# Mutating a nanobody against a DUF4258 protein

The target is a DUF4258 domain-containing protein from Paracoccus.

Target sequence: MKIVFDQDRPIVDAAEIAALLELDVSGFQDLMHSGKIRSIVERGEGEDEGKVRLTFQSPQWRVRLTCAPDGEVLTVTRAACSFP

Starting nanobody, numbered sequentially along the chain: QVQLVETGGGLVQPGGSLRLSCAASGFDISKANMGWARQVPGKGLEWVSYINEQYLTIYQDSVKGRFTISRDNAKSTVYLQMNSLKPEDTAVYYCATAGREGDDGGGGGSWGQGTQVTVSS

Folding the sequences together gives this model.
Amino acid sequence: MKIVFDQDRPIVDAAEIAALLELDVSGFQDLMHSGKIRSIVERGEGEDEGKVRLTFQSPQWRVRLTCAPDGEVLTVTRAACSFP
Amino acid sequence: QVQLVETGGGLVQPGGSLRLSCAASGFDISKANMGWARQVPGKGLEWVSYINEQYLTIYQDSVKGRFTISRDNAKSTVYLQMNSLKPEDTAVYYCATAGREGDDGGGGGSWGQGTQVTVSS
């Protein structure tokens, strides 16, 4: 899986992220519109310089993708969300 | 108090381009996720694109590669550059904020009035 960057700005396909969150496209659309999908971009420093981590969180899952500078996805992790 | 005003719609031929603008007021868009949705005739409202505060963008598959969302936080404005337009892109396009405090899937100030885009020869 590969993430496209446009001038250091990550571009993501909705269908790919929806699948990782176990949502169909319409379910993903509803959660995105209602503000229940969080998205976070983190940029690496030091030894991780050039890497980017993308986090997408729904009510059910948190998915993190760690990307190389060229957009290659190095790791994908998924954790169930819980309410403490 | 939150206000979103869409402009830039119009009639355009297939293969043409339009740039939509969304002027936001009443809140700080630099801390908000922004997006575009559209009402296609005969279908429900569907989102088109989102951009988060860190410039991550997400596109619906049918517009990826043709549409580009951007933001100018200094002008409190979000844009949608639409290229290679097709008749099936005909819709009313709405600017939206996503993710409000306490939001259950709706908000009175989350949508503008819309701007009509018609792609026809």
């Amino acid at each position: 899986m590969k993430i496209v960057f446009d001038q250091d700005r990550p571009i993501v396909d909705a269908a790919e992220i929806a699948a990782l969150l176990e949502l169909d496209v319409s379910g993903f659309q509803d959660l995105m519109h209602s503000g229940k999908i969080r998205s976070i971009v983190e940029r690496g420093e030091g030894e991780d310089e050039g890497k980017v981590r993308l986090t997408f969180q729904s009510p059910q899952w948190r998915v993190r993708l760690t990307c190389a500078p060229d957009g290659e996805v190095l790791t994908v992790t998924r954790a169930a969300c819980s309410f403490p | 108090q939150v206000q979103l005003v869409e402009t830039g719609g119009g009639l355009v031929q297939p293969g043409g381009s339009l740039r939509l603008s969304c002027a936001a007021s009443g809140f700080d868009i630099s801390k908000a996720n922004m997006g575009w949705a559209r009402q296609v005739p005969g279908k429900g409202l569907e989102w088109v694109s989102y951009i988060n505060e860190q410039y991550l963008t997400i596109y619906q598959d049918s517009v990826k590669g043709r549409f580009t969302i951007s933001r100018d936080n200094a002008k409190s404005t979000v844009y949608l550059q639409m290229n290679s337009l097709k008749p099936e892109d005909t819709a009313v396009y709405y600017c939206a904020t996503a993710g409000r405090e306490g939001d259950d899937g709706g908000g009175g100030g989350s949508w503008g009035q819309g701007t009509q885009v018609t792609v026809s020869s």

Every structure and binding outcome here is a computed prediction; nothing is measured experimentally.

## 1. p.Tyr50His + p.Asp104Pro

The binder's Tyr50, in CDR2, packs against target Met32 and hydrogen-bonds to the target's His33 backbone; its Asp104, in CDR3, grazes target Lys36. Do these mutations make the predicted association less stable?

No, stability is about the same, so the starting design remains the current lead. His50 keeps the packing without the hydrogen bond, and Pro104 makes no steady contact. The lost interactions seem dispensable.

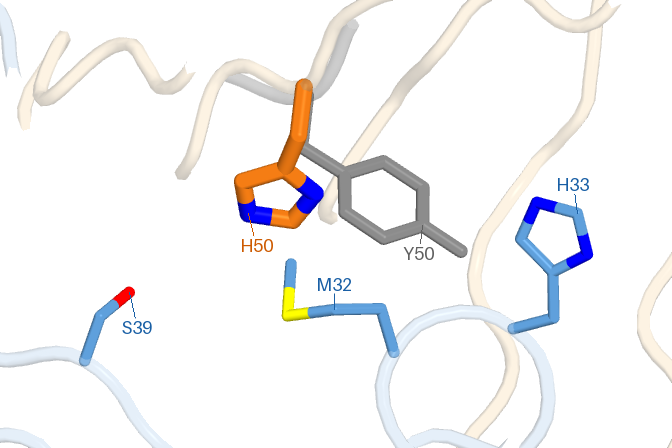
Binder p.Tyr50His near target Met32, His33 and Ser39, with the old side chain gray, the new orange and target residues blue. These views use one predicted model apiece and draw its polar contacts as dashes; the text follows the consensus of the predictions, so the two can differ.

## 2. p.Tyr50His + p.Asn52Asp

The Tyr50 mutation returns alongside one at Asn52, which hydrogen-bonds to target Ser39, including its backbone. Is a colleague right to expect poorer binding than the current lead's?

Yes, predicted binding is far poorer, with no reliable pose. Since His50 was tolerated before, suspicion falls on Asp52, which adds charge and cannot donate a side-chain hydrogen bond.

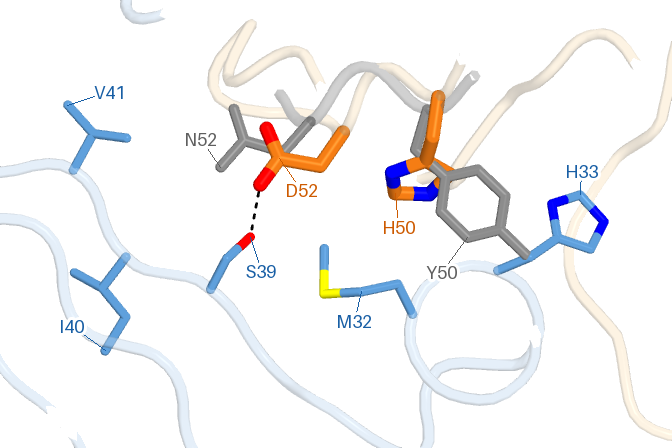
Binder p.Tyr50His + p.Asn52Asp near target Met32, His33 and Ser39.

## 3. p.Asn52Phe + p.Gln54Trp

Beside Asn52 and its bonds to target Ser39, the binder's Gln54 packs against target Val41 and hydrogen-bonds to its backbone. Does the variant bind more or less avidly?

Less avidly, the prediction suggests, and its placement is uncertain. Two bulky rings probably suit this strand's exposed backbone less well than two amides.

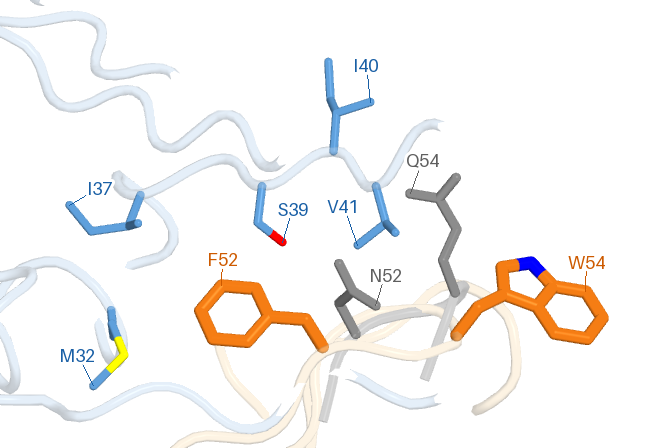
Binder p.Asn52Phe + p.Gln54Trp near target Ser39, Ile40 and Val41.

## 4. p.Leu56Trp + p.Gly99Glu

The binder's Leu56 nestles among target Pro10, Val41, Leu54 and Phe56, while its Gly99 brushes target Gly35. Is the modelled association destabilized?

Yes, severely, and no convincing pose emerges. Tryptophan may overfill the hydrophobic pocket, or glutamate may crowd the target's loop.

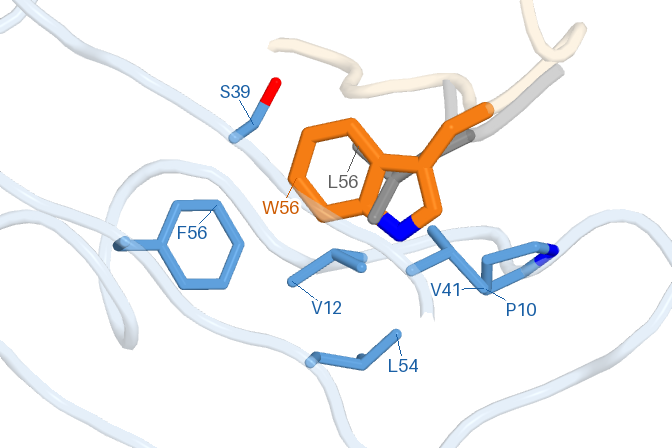
Binder p.Leu56Trp near target Pro10, Val41, Leu54 and Phe56.

## 5. p.Ile58Arg + p.Tyr59Arg

The binder's Ile58 packs against target Val12, Ala14 and Phe28. Its Tyr59 rests on target Ile11 and forms backbone hydrogen bonds with Val12 and Ala14. Would you agree with a colleague who predicts weaker binding?

The prediction does, by a wide margin, and leaves the pose unresolved. Two long, charged side chains are likely ill suited to this nonpolar surface.

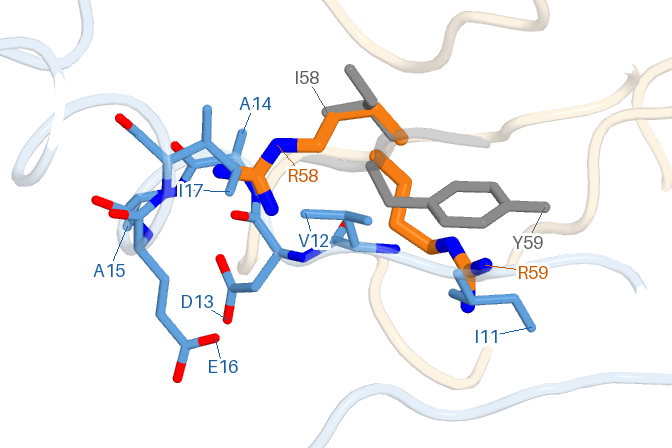
Binder p.Ile58Arg + p.Tyr59Arg, overlaid on the earlier pose, near target Ile11, Val12, Asp13 and Ala14.

## 6. p.Thr57Ile + p.Gly105Asp

The binder's Thr57 pairs backbone to backbone with target Pro10 and Val12, with a further hydrogen bond to Pro10. Its Gly105 has no steady contact. Should we expect more or less avid binding?

More avid, it seems, and this becomes the current lead. Ile57 keeps the pairing and trades the extra bond for packing on target Arg9 and Ile11, though a few neighboring contacts disappear. Asp105 makes no lasting contact. Isoleucine, hydrophobic and comfortable in strands, is the plausible contributor, but it is not tested alone.

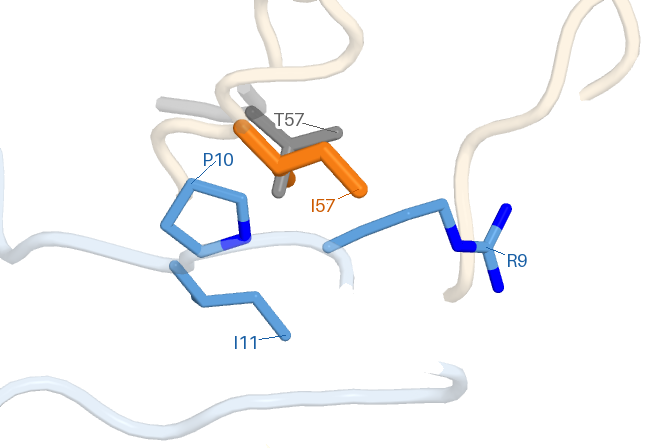
Binder p.Thr57Ile near target Arg9, Pro10 and Ile11.

## 7. p.Glu53Asn

The binder's Glu53 sits in CDR2 without consistently touching the target. Does this mutation make the computed association less stable?

No, it becomes more stable, and Asn53 joins the current lead. It makes no steady contact either, so contacts do not explain the gain; charge removal or loop shape might.

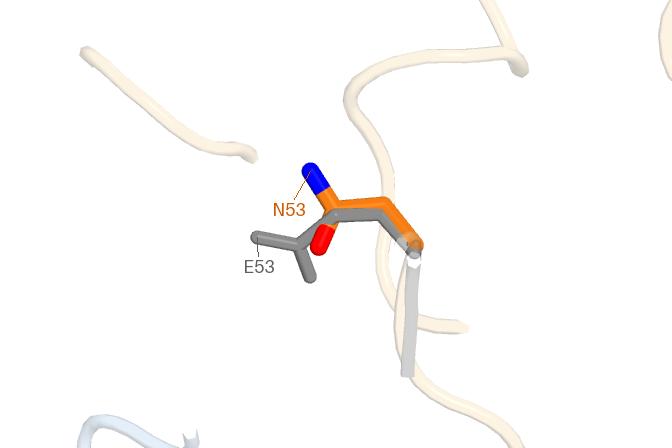
Binder p.Glu53Asn, with no target residue close enough to draw.

## 8. p.Ala98Met + p.Gly109Val

In CDR3, Ala98 shares a backbone hydrogen bond with target Gly35, and Gly109 has no regular partner. A colleague expects poorer binding; what do you think?

Predicted binding is stronger, and both mutations enter the current lead. Met98 loses the bond and lightly touches target Met32, His33, Gly35 and Ile37; Val109 packs against target Ser34. In the framework, Leu45 gains target His33, and Trp47 gains target Phe28 and Met32. Binder Ile57 and Ile58 lose Arg9 and Phe28, respectively. Broader coverage of the target's helix may outweigh these losses.

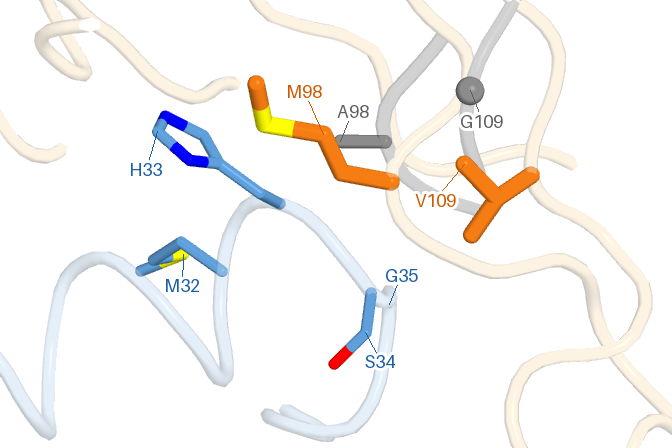
Binder p.Ala98Met + p.Gly109Val near target Met32, His33, Ser34 and Gly35.

## 9. p.Lys31Asp + p.Met98Leu

The binder's Lys31, in CDR1, has no steady contact, while its Met98 skims the end of the target's helix. Is binding now more or less avid?

Less avid, as modelled, even though Leu98 packs against target Met32 and His33. Asp31 stays uninvolved. Methionine's flexibility may fit better, or the charge reversal may matter indirectly.

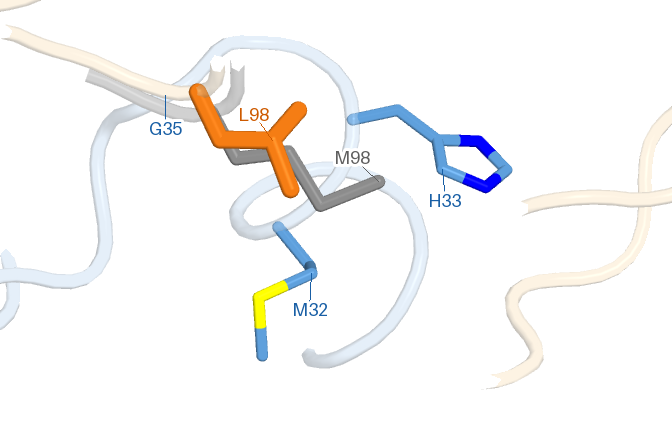
Binder p.Met98Leu near target Met32, His33 and Gly35.

## 10. p.Ile58Val + p.Tyr59Ile

The binder's Ile58 now packs against target Val12 and Ala14, and its Tyr59 against target Ile11. Does the predicted association lose stability?

Yes, it does. Val58 touches target Ala14, Phe28 and Phe56, and Ile59 bonds to the target's backbone, but both the Val12 and Ile11 packing vanish, as do some neighboring contacts. The smaller side chains may cover this strand less well.

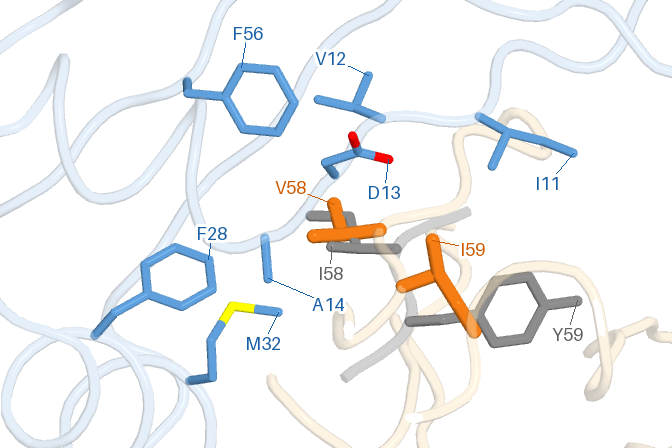
Binder p.Ile58Val + p.Tyr59Ile near target Ile11, Val12, Ala14 and Phe28.

## 11. p.Val109Leu

The binder's Val109 leans on target Ser34. Is it true, as a colleague suspects, that this variant binds more poorly?

Yes, according to the prediction. Leu109 keeps Ser34 and adds target His33, so extra contact does not guarantee improvement. Compact valine may simply fit more comfortably.

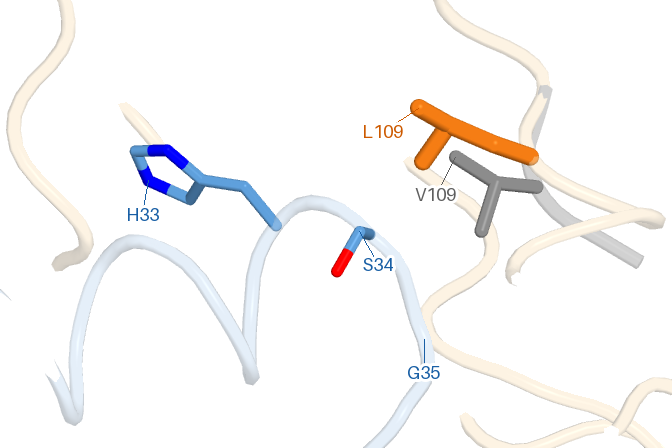
Binder p.Val109Leu near target His33, Ser34 and Gly35.

## 12. p.Asn33His + p.Asn52Thr

The binder's Asn33, in CDR1, grazes target Ile37, and its Asn52 still bonds to target Ser39. Does avidity rise or fall?

It is predicted to fall sharply. The new histidine bonds to the target's Ile37 backbone, while Thr52 keeps a bond to Ser39 but loses its backbone. The pose shifts, costing framework contacts with the helix. Threonine may be too short, or histidine may displace the binder.

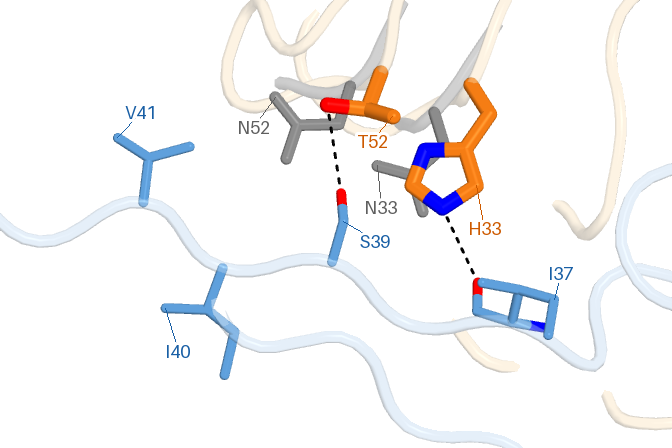
Binder p.Asn33His + p.Asn52Thr near target Ile37 and Ser39.

## 13. p.Leu56Ile + p.Tyr59Phe

The binder's Leu56 now contacts target Pro10, Val12, Ser39, Val41, Leu54 and Phe56; its Tyr59 lies against target Ile11. Is the computed association less stable?

Yes, stability drops. Ile56 gains target Ile40 but loses Pro10 and Val12, and Phe59 only brushes that same strand. Leucine's branching or tyrosine's hydroxyl may help seat the binder.

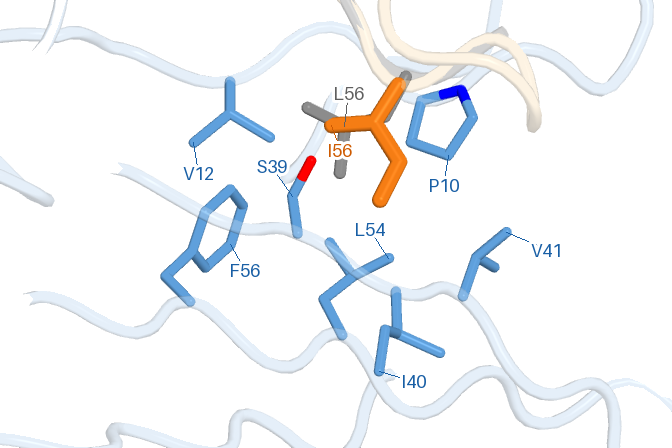
Binder p.Leu56Ile near target Pro10, Val12, Ile40 and Val41.

## 14. p.Gly99Ala + p.Val109Ser

The binder's Gly99 lightly meets target Gly35, and its Val109 packs against target Ser34. Would you side with a colleague expecting weaker binding?

The prediction does: binding is much weaker. Ala99 packs against Ser34 and bonds to Gly35's backbone, but Ser109 loses contact, and framework Leu45 and Trp47 lose some helix contacts. Polar serine may undo useful packing, or alanine may reposition CDR3.

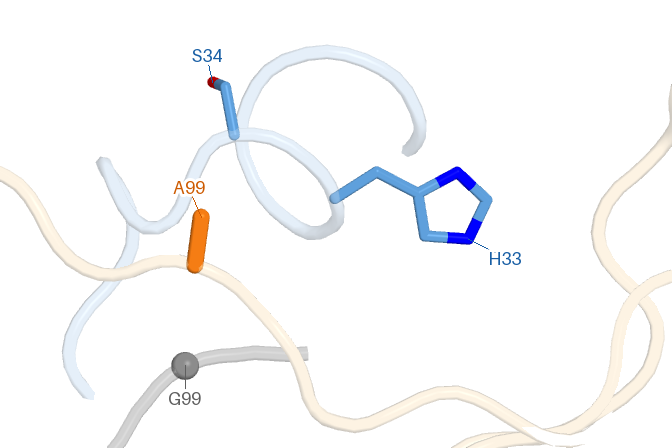
Binder p.Gly99Ala near target His33 and Ser34, with the old binder overlaid on the new pose.

## 15. p.Ile57Pro

The binder's Ile57 pairs its backbone with target Pro10 and Val12. Is the variant a more or less avid binder?

Far less avid, it is predicted, with no credible pose. Proline lacks a backbone NH and restricts the chain, probably breaking the pairing that threonine and isoleucine both support.

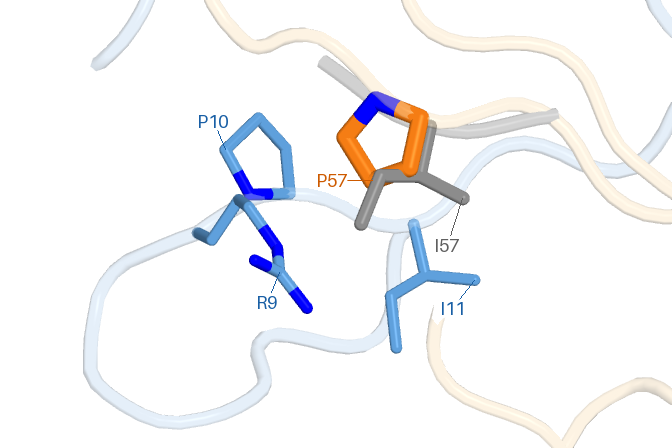
Binder p.Ile57Pro near target Arg9, Pro10 and Ile11.

## 16. p.Gln54Leu + p.Met98His

The binder's Gln54 hydrogen-bonds to target Val41's backbone, and its Met98 lightly touches the helix end. Does the modelled association weaken?

Yes, greatly. The new leucine packs against target Ile40 and Val41 without that bond, His98 contacts only target Gly35, and binder Trp47 loses its backbone bonds to the helix. Either mutation could be responsible.

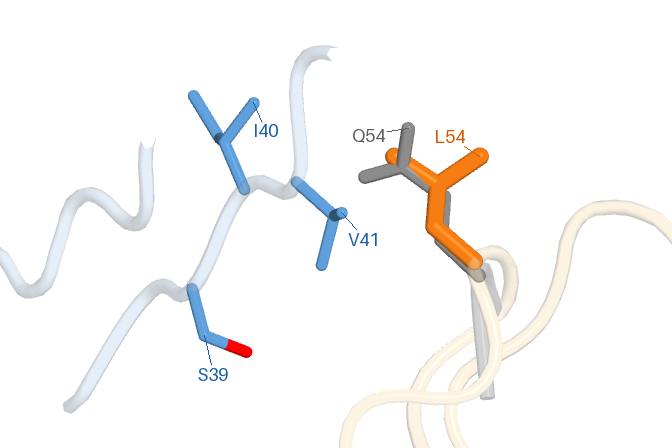
Binder p.Gln54Leu near target Ser39, Ile40 and Val41.

## 17. p.Asn52Lys + p.Leu56Tyr

The binder's Asn52 holds target Ser39, and its Leu56 occupies the hydrophobic pocket. Is a colleague justified in expecting poorer binding?

Yes, predicted binding is far poorer, and no dependable pose appears. Lysine is probably too long to reproduce asparagine's bonds, and tyrosine may be too large for the pocket.

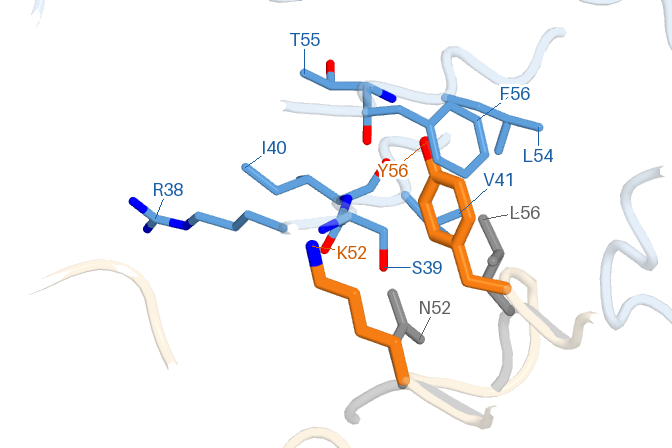
Binder p.Asn52Lys + p.Leu56Tyr, overlaid on the earlier pose, near target Ser39, Val41, Leu54 and Phe56.

## What does this target want from a binder?

The best design comes from step 8 and carries p.Glu53Asn + p.Thr57Ile + p.Ala98Met + p.Gly105Asp + p.Gly109Val. Its predicted binding is far better than the starting design's, with a confidently modelled interface.

Final sequence: QVQLVETGGGLVQPGGSLRLSCAASGFDISKANMGWARQVPGKGLEWVSYINNQYLIIYQDSVKGRFTISRDNAKSTVYLQMNSLKPEDTAVYYCATMGREGDDDGGGVSWGQGTQVTVSS

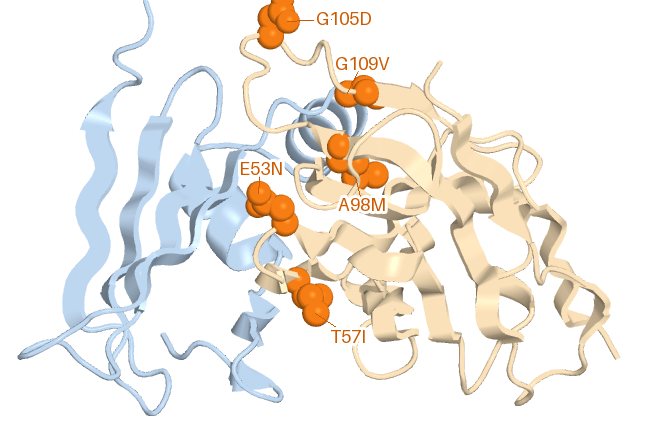
The final complex, target pale blue and binder pale orange, with side chains that differ from the start as orange spheres.

The predictions favor a CDR2 that pairs with the target's Pro10–Val12 strand through a backbone NH at binder position 57. Around it, they favor Leu56 in the hydrophobic pocket, Ile58 and Tyr59 over nonpolar surface, and the amides Asn52 and Gln54 bonding to target Ser39 and Val41. Asparagine beats glutamate at binder position 53, for unclear reasons.

On the target's helix, they favor hydrophobic cover from the binder's Leu45, Trp47, Tyr50 and Trp111, with flexible Met98 and compact Val109 alongside. Binder Lys64 adds a salt bridge to target Asp13.

They disfavor proline at binder position 57 and leucine at 109. Less certainly, since these mutations come in pairs, they argue against replacing either contacting amide, putting large rings at 56, or placing arginines at 58 and 59.